# Minibinder edits against a DUF1876 domain-containing protein

The binder covered a stretch of β-strands on its target, a DUF1876 domain-containing protein, where aromatic side chains lie among acidic and basic ones. The starting design was a helical minibinder of 63 residues that met this surface mainly through its third helix.

Target sequence: MRTKTWTLRLDLFEEDDVTWVHAVLDTGDNRLESRTDAHRNPHDPPVPEIGDEYAAGRALVDLGNQLLRAGTADADANEPPLRG

Starting binder sequence: SPRPVTEEEKREFLRRAIKAAKKAKSRKELERLTRKIAKEMGIESEVEIDSIVSMAEFIAEKQ

Computed backbone of the complex, before any changes:
Amino acid sequence: MRTKTWTLRLDLFEEDDVTWVHAVLDTGDNRLESRTDAHRNPHDPPVPEIGDEYAAGRALVDLGNQLLRAGTADADANEPPLRG
Amino acid sequence: SPRPVTEEEKREFLRRAIKAAKKAKSRKELERLTRKIAKEMGIESEVEIDSIVSMAEFIAEKQ
Repeated sequence: MRTKTWTLRLDLFEEDDVTWVHAVLDTGDNRLESRTDAHRNPHDPPVPEIGDEYAAGRALVDLGNQLLRAGTADADANEPPLRG
Repeated sequence: SPRPVTEEEKREFLRRAIKAAKKAKSRKELERLTRKIAKEMGIESEVEIDSIVSMAEFIAEKQ
């Protein structure tokens, strides 16, 4: 049995009704990152957590898509070559 | 091990790094300016520095 640990770090920076998110996923073999922002919608309550959830959520989705693309690329690169 | 960076230090470093990102004419100059800022503030954590500088570049591009 083999185990691996990946680390995910999110840093959130809030200013002027904007949340900026830097998300980094370290898989050991790769370092994937996403940078997103979200502005508080004027129709939403003035609660900073709303922007946090939107920006972080979009960053996590972006990392998920990057993982799926990396998985596809790795599978393609490791296919045996056809015999000539 | 580098000491933890406080939230106030993160905010101040980010503000100065954004200004540096807007002024810098190259990645080399940005690295020089941000290393100087980190030294002045006593910030040694490479993980924190890299994260904050990456965010500063992103913000500077959008502003």

All structures and binding effects described here were predicted by computation, and none was measured experimentally. Each mutant was made from the template, meaning the best binder design up to that point.

## 1. S54W

Predicted binding was weaker with S54W. In helix 3 of the binder, Ser54 had formed a backbone hydrogen bond with target Arg35. The tryptophan mutant could not be placed reliably on the target, possibly because the site had too little room for the ring.

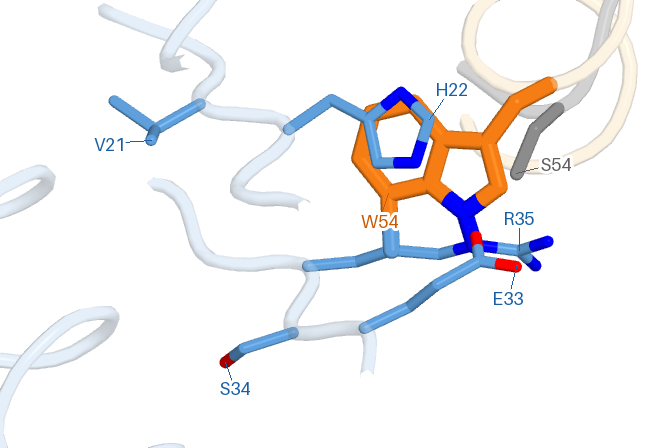
S54W, with the old side chain in gray, the new one in orange and target Val21, His22, Glu33, Ser34 and Arg35 in blue. Only one of the repeated predictions is pictured each time, with dashes for its possible hydrogen bonds; the text follows the consensus of the predictions, so the two can differ.

## 2. S51H

S51H left predicted affinity about the same. Binder Ser51, in helix 3, had hydrogen-bonded to target Asp11 and His22. Histidine bonded to target Arg9 and His22 and lay against both and Val24, while binder Ile52 lost contact with target Phe13. Gains and losses may have cancelled, and the edit was not kept.

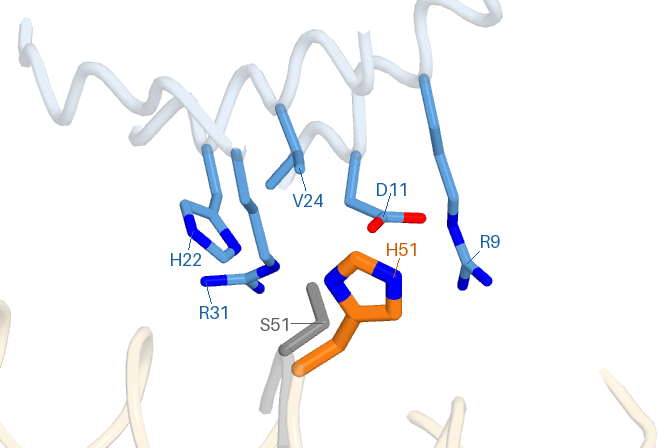
S51H beside target Arg9, Asp11, His22 and Val24.

## 3. S54Q

With S54Q, the modelled interface deteriorated. No dependable binding pose emerged, so the fate of the backbone bond to target Arg35 was unknown. Glutamine is polar like serine but longer, which suggested that polarity alone was insufficient here.

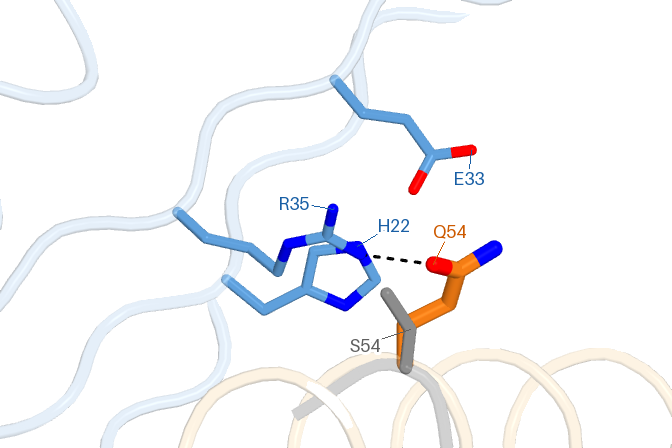
S54Q near target His22, Glu33 and Arg35.

## 4. S54N and M55R

Combining S54N and M55R decreased predicted affinity and left the binder's placement uncertain. Binder Met55 had rested on target Phe13, Trp20, Val21 and His22. Burying a charge in that largely nonpolar patch would probably be costly, but the effects of the two edits could not be separated.

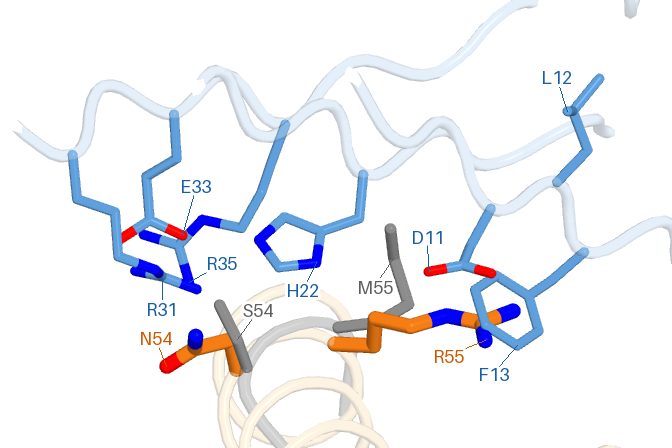
S54N and M55R laid onto the earlier design's pose, near target Asp11, Phe13, His22, Glu33 and Arg35.

## 5. F58M

Predicted binding was essentially unchanged by F58M, further along helix 3. Like phenylalanine, methionine lay against target Trp20, Arg35 and Thr36, so a flexible nonpolar chain could apparently substitute for the ring. Among other shifts, binder Lys10 gained a salt bridge to target Asp11 and binder Ser51 lost its bond to target His22. The template kept Phe58.

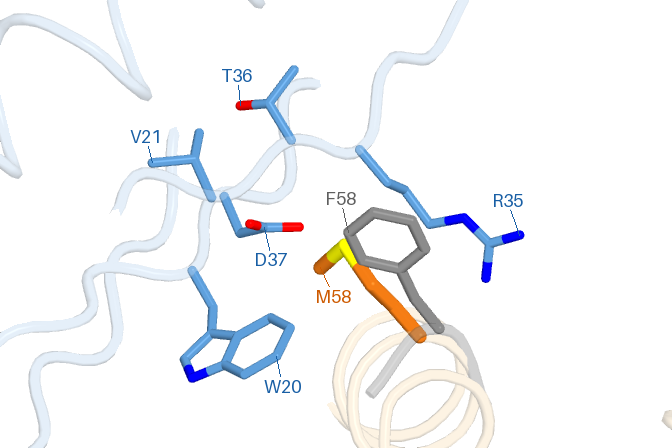
F58M against target Trp20, Arg35 and Thr36.

## 6. F58Y

F58Y improved the modelled interface. Tyrosine retained the packing against target Trp20, Arg35 and Thr36, extended it to Asp37, and hydrogen-bonded to Asp37 and the Arg35 backbone. Binder Ser54 also settled against target His22. The added hydroxyl probably suited the polar rim of this patch while the ring preserved its coverage. This mutant became the template.

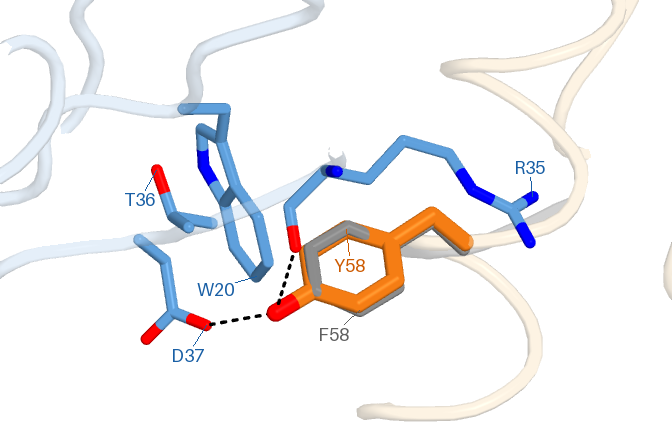
F58Y with target Trp20, Arg35, Thr36 and Asp37.

## 7. K10W and M55L

The pair K10W and M55L gave weaker predicted binding. Binder Lys10, in helix 1, had sat near the like charge of target Arg9, while binder Met55 covered the patch around target Phe13 and Trp20. Either a bulky tryptophan or a branched leucine might have fitted poorly, but the modelled complex was too uncertain to tell.

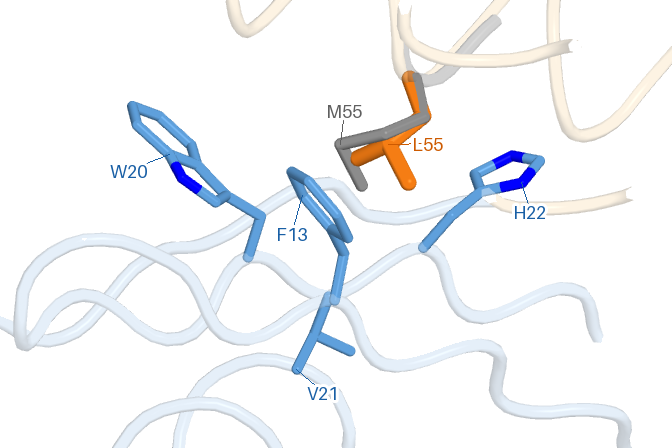
M55L among target Phe13, Trp20, Val21 and His22.

## 8. E57F

Predicted affinity decreased with E57F. Binder Glu57, in helix 3, had only grazed target Arg35, and phenylalanine found no stable partner. Binder Ser54 and Tyr58 both lost their backbone hydrogen bonds with that arginine. These losses may have outweighed new contacts from binder Lys10 to target Asp11 and binder Met55 to target Arg35.

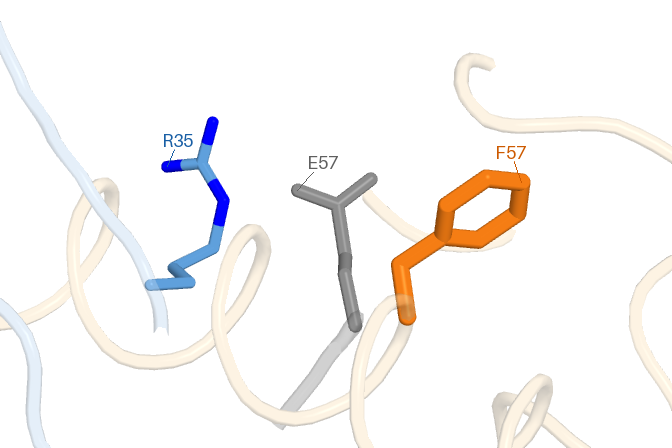
E57F next to target Arg35.

## 9. E48D

The modelled interface deteriorated after E48D in helix 3. Binder Glu48 had formed a salt bridge with target Arg9, whereas the shorter aspartate paired with target Arg31. Hydrogen bonds from binder Ser51 to target Asp11 and binder Ser54 to target His22 disappeared, suggesting that the change of partner disturbed the neighbouring polar contacts.

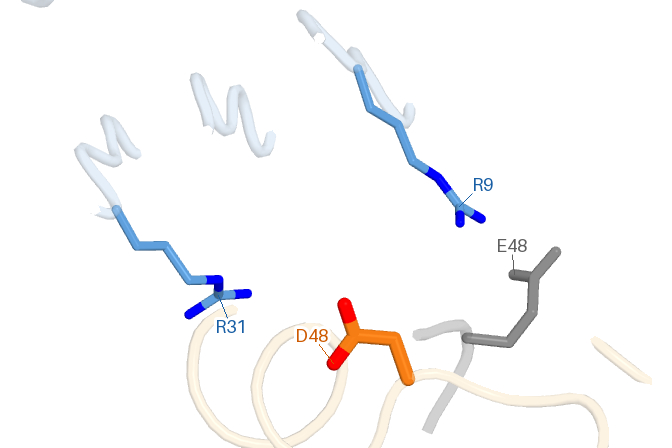
E48D with target Arg9 and Arg31.

## 10. S54E

S54E made predicted binding weaker. In the template, binder Ser54 nestled against target His22, hydrogen-bonded to His22 and Glu33, and kept its backbone bond with Arg35. The mutant had no trustworthy pose. Extra size was again a plausible cause, perhaps compounded by repulsion from target Glu33.

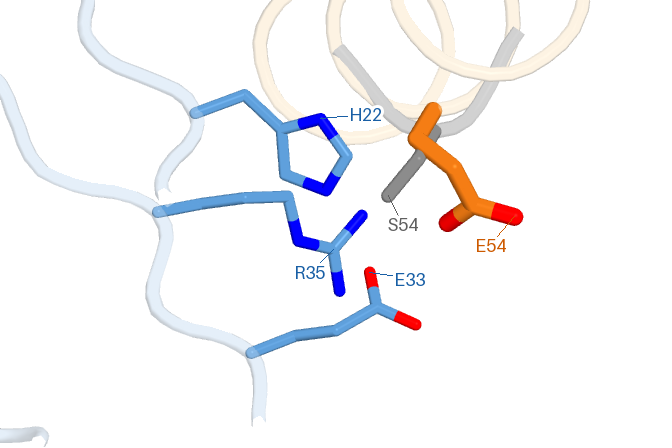
S54E beside target His22, Glu33 and Arg35.

## 11. Y58N

Predicted affinity decreased sharply with Y58N. Binder Tyr58 had spanned target Trp20, Arg35, Thr36 and Asp37, and with asparagine the binder could not be positioned with confidence. The small amide can form hydrogen bonds but probably could not replace the ring's broad packing surface.

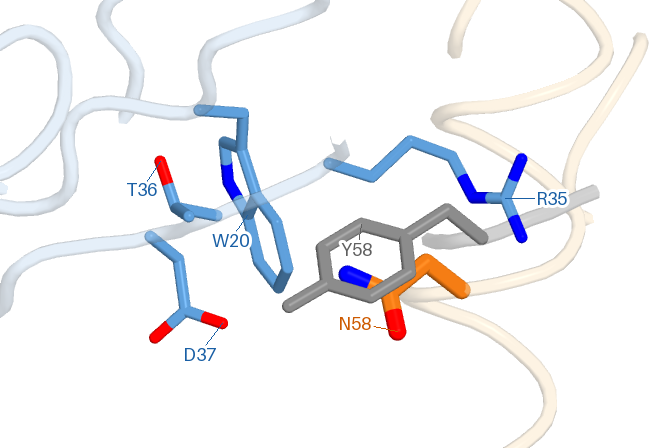
Y58N near target Trp20, Arg35, Thr36 and Asp37.

## 12. E57L and I59V

Together, E57L and I59V led to weaker predicted binding. Binder Leu57 brushed target Arg35 as glutamate had, and binder Val59 touched target Trp20 as isoleucine had. The contacts did not explain the result, and neither edit could be singled out.

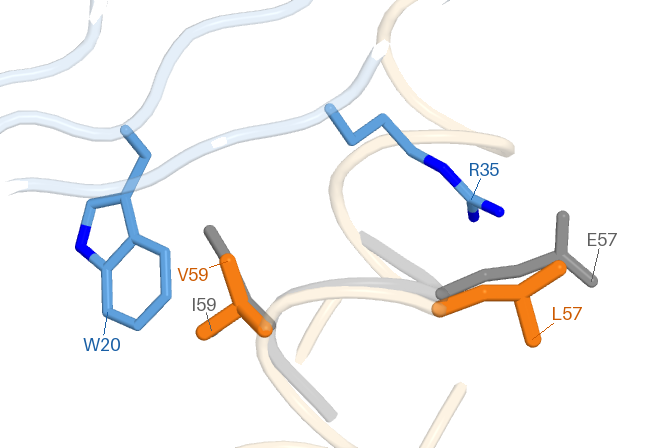
E57L and I59V with target Trp20 and Arg35.

## 13. V47Q and E48D

Predicted affinity increased when V47Q accompanied E48D. Binder Val47 had simply leaned on target Arg9; glutamine kept that contact and added a hydrogen bond, while binder Asp48 retained the salt bridge to the same arginine. New salt bridges joined binder Lys10 to target Asp11 and binder Asp50 to target Arg31, although binder Arg27 approached the like charge of target Arg35.

Because E48D alone had been unfavorable on the same template, Gln47 appeared to make the difference, perhaps by holding target Arg9 within the aspartate's reach. Both edits joined F58Y in the template.

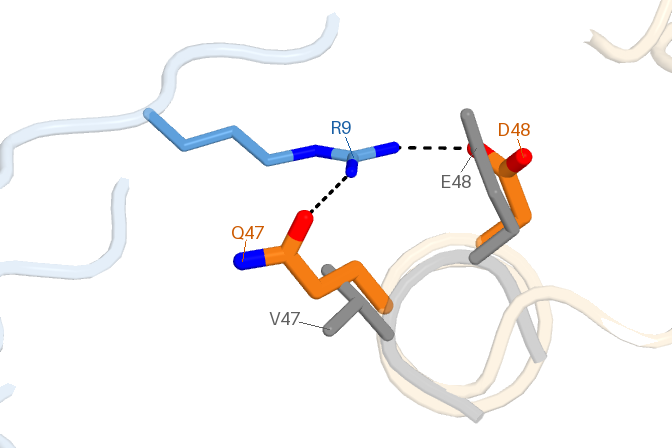
V47Q and E48D around target Arg9.

## 14. Q47V and D48P

With Q47V and D48P, the modelled interface deteriorated greatly, and no reliable pose remained. The edits removed both side chains that had made polar bonds to target Arg9. Proline may also have disturbed helix 3, though this mutant alone could not apportion the loss.

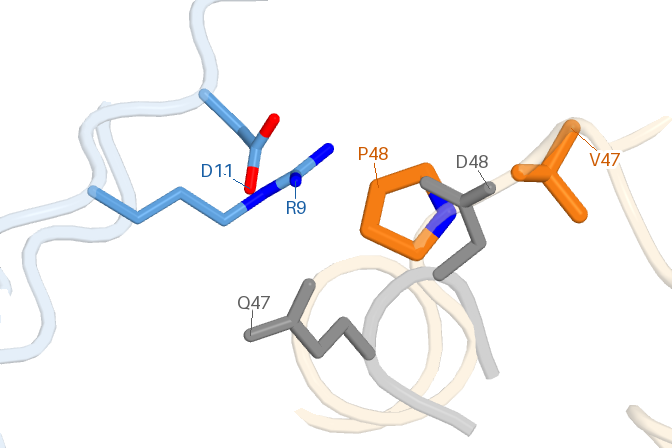
Q47V and D48P near target Arg9 and Asp11.

## 15. Y58W

Y58W resulted in weaker predicted binding. Tryptophan covered the same target residues as tyrosine but lacked the hydrogen bond to target Asp37. A new bond from binder Ser54 to target Arg35 apparently did not compensate, suggesting that a well-placed hydroxyl mattered more than a larger ring.

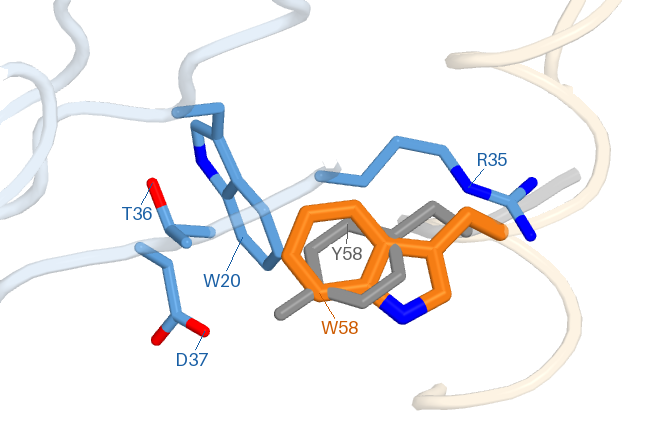
Y58W against target Trp20, Arg35, Thr36 and Asp37.

## 16. S54V and Y58V

Predicted binding was much weaker for S54V with Y58V. Binder Val54 touched target His22 and Arg35 but made none of serine's hydrogen bonds, and binder Val58 reached only target Trp20. Binder Met55 lost some packing, and binder Glu57 lost a salt bridge to target Arg35. Either valine could have contributed.

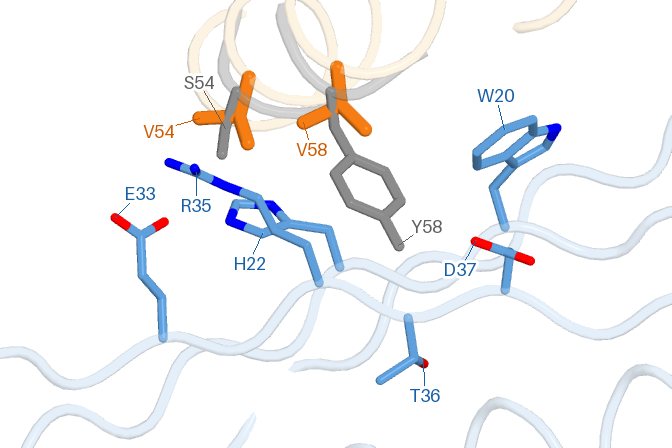
S54V and Y58V with target Trp20, His22, Glu33, Arg35 and Asp37.

## 17. D48P

On its own, D48P decreased predicted affinity steeply. Proline scarcely reached target Arg9, so the salt bridge was gone, and binder Gln47 lost its hydrogen bond to that residue too. The bridge from binder Lys10 to target Asp11 also broke. Proline was thus sufficient for a large predicted loss, whether through the missing charge, helix distortion or both.

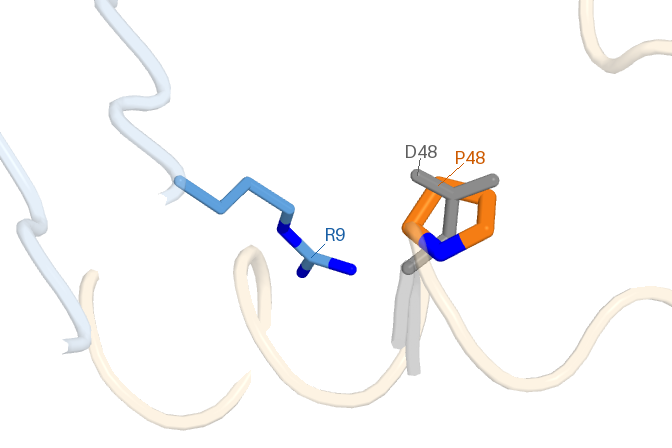
D48P beside target Arg9.

## 18. S51T

S51T improved the modelled interface greatly. Binder Ser51 had hydrogen-bonded to target Asp11 and His22; threonine kept the His22 bond and fitted against target Asp11, Phe13 and His22. Its extra methyl group probably filled space beside the aromatic rings, reaching target Phe13 as histidine had not. The salt bridge from binder Asp50 to target Arg31 was lost, but the mutant became the template.

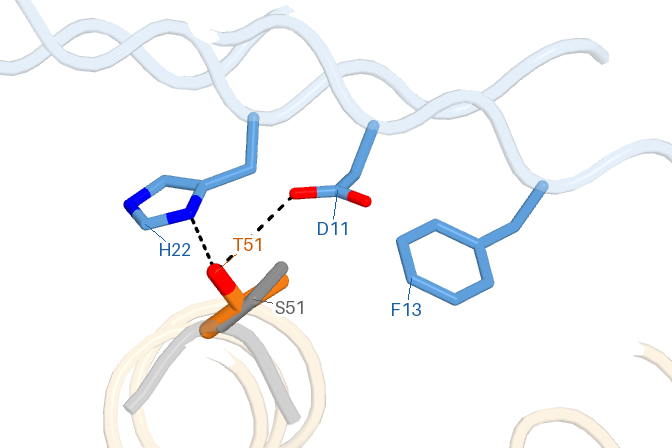
S51T among target Asp11, Phe13 and His22.

## 19. I59L

Predicted binding became far weaker with I59L. Leucine still touched target Trp20, but binder Met55 lost contact with target Trp20 and Val21, and binder Tyr58 no longer packed against target Asp37. Moving the side chain's branch point seemed to unsettle its neighbours, and the template kept Ile59.

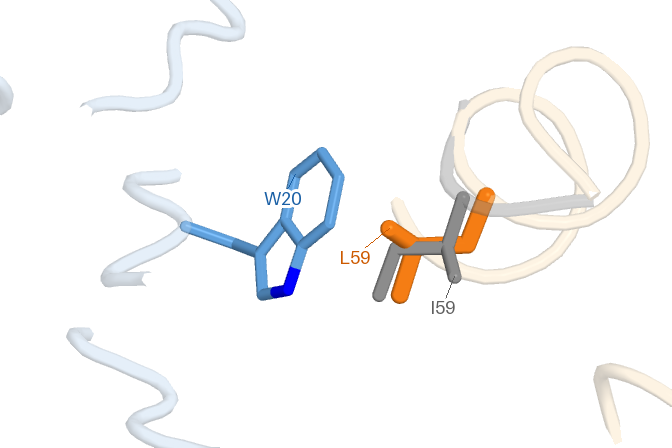
I59L next to target Trp20.

## The final design

The best design was mutant 18, which carried V47Q, E48D, S51T and F58Y, all in helix 3. Its predicted binding was far stronger than that of the starting design, and its interface was modelled with confidence.

Final binder sequence: SPRPVTEEEKREFLRRAIKAAKKAKSRKELERLTRKIAKEMGIESEQDIDTIVSMAEYIAEKQ

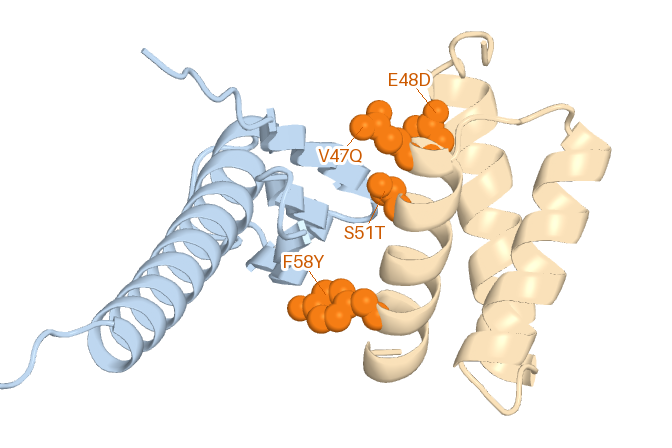
The whole final complex, with the target in pale blue, the binder in pale orange and side chains that differ from the start as orange spheres.

## What this target wants from a binder

The predictions favored a helix with compact hydroxyl-bearing residues facing target His22: threonine at binder position 51 and serine at 54. Beside them, binder Met55 and Ile59 supplied nonpolar packing around target Trp20. Binder position 58 needed a sizeable side chain, preferably tyrosine, which also bonded to target Asp37. Toward the other end of the helix, target Arg9 was best served by binder Gln47 and Asp48 together.

On the binder, the predictions argued against larger residues at 54, proline at 48, aspartate at 48 without Gln47, phenylalanine at 57, small residues or tryptophan at 58, and leucine at 59. Replacements for Met55 were unfavorable too, but were tried only alongside other edits. Overall, the models favored small additions that preserved existing packing and supplied a hydrogen bond or a closer fit.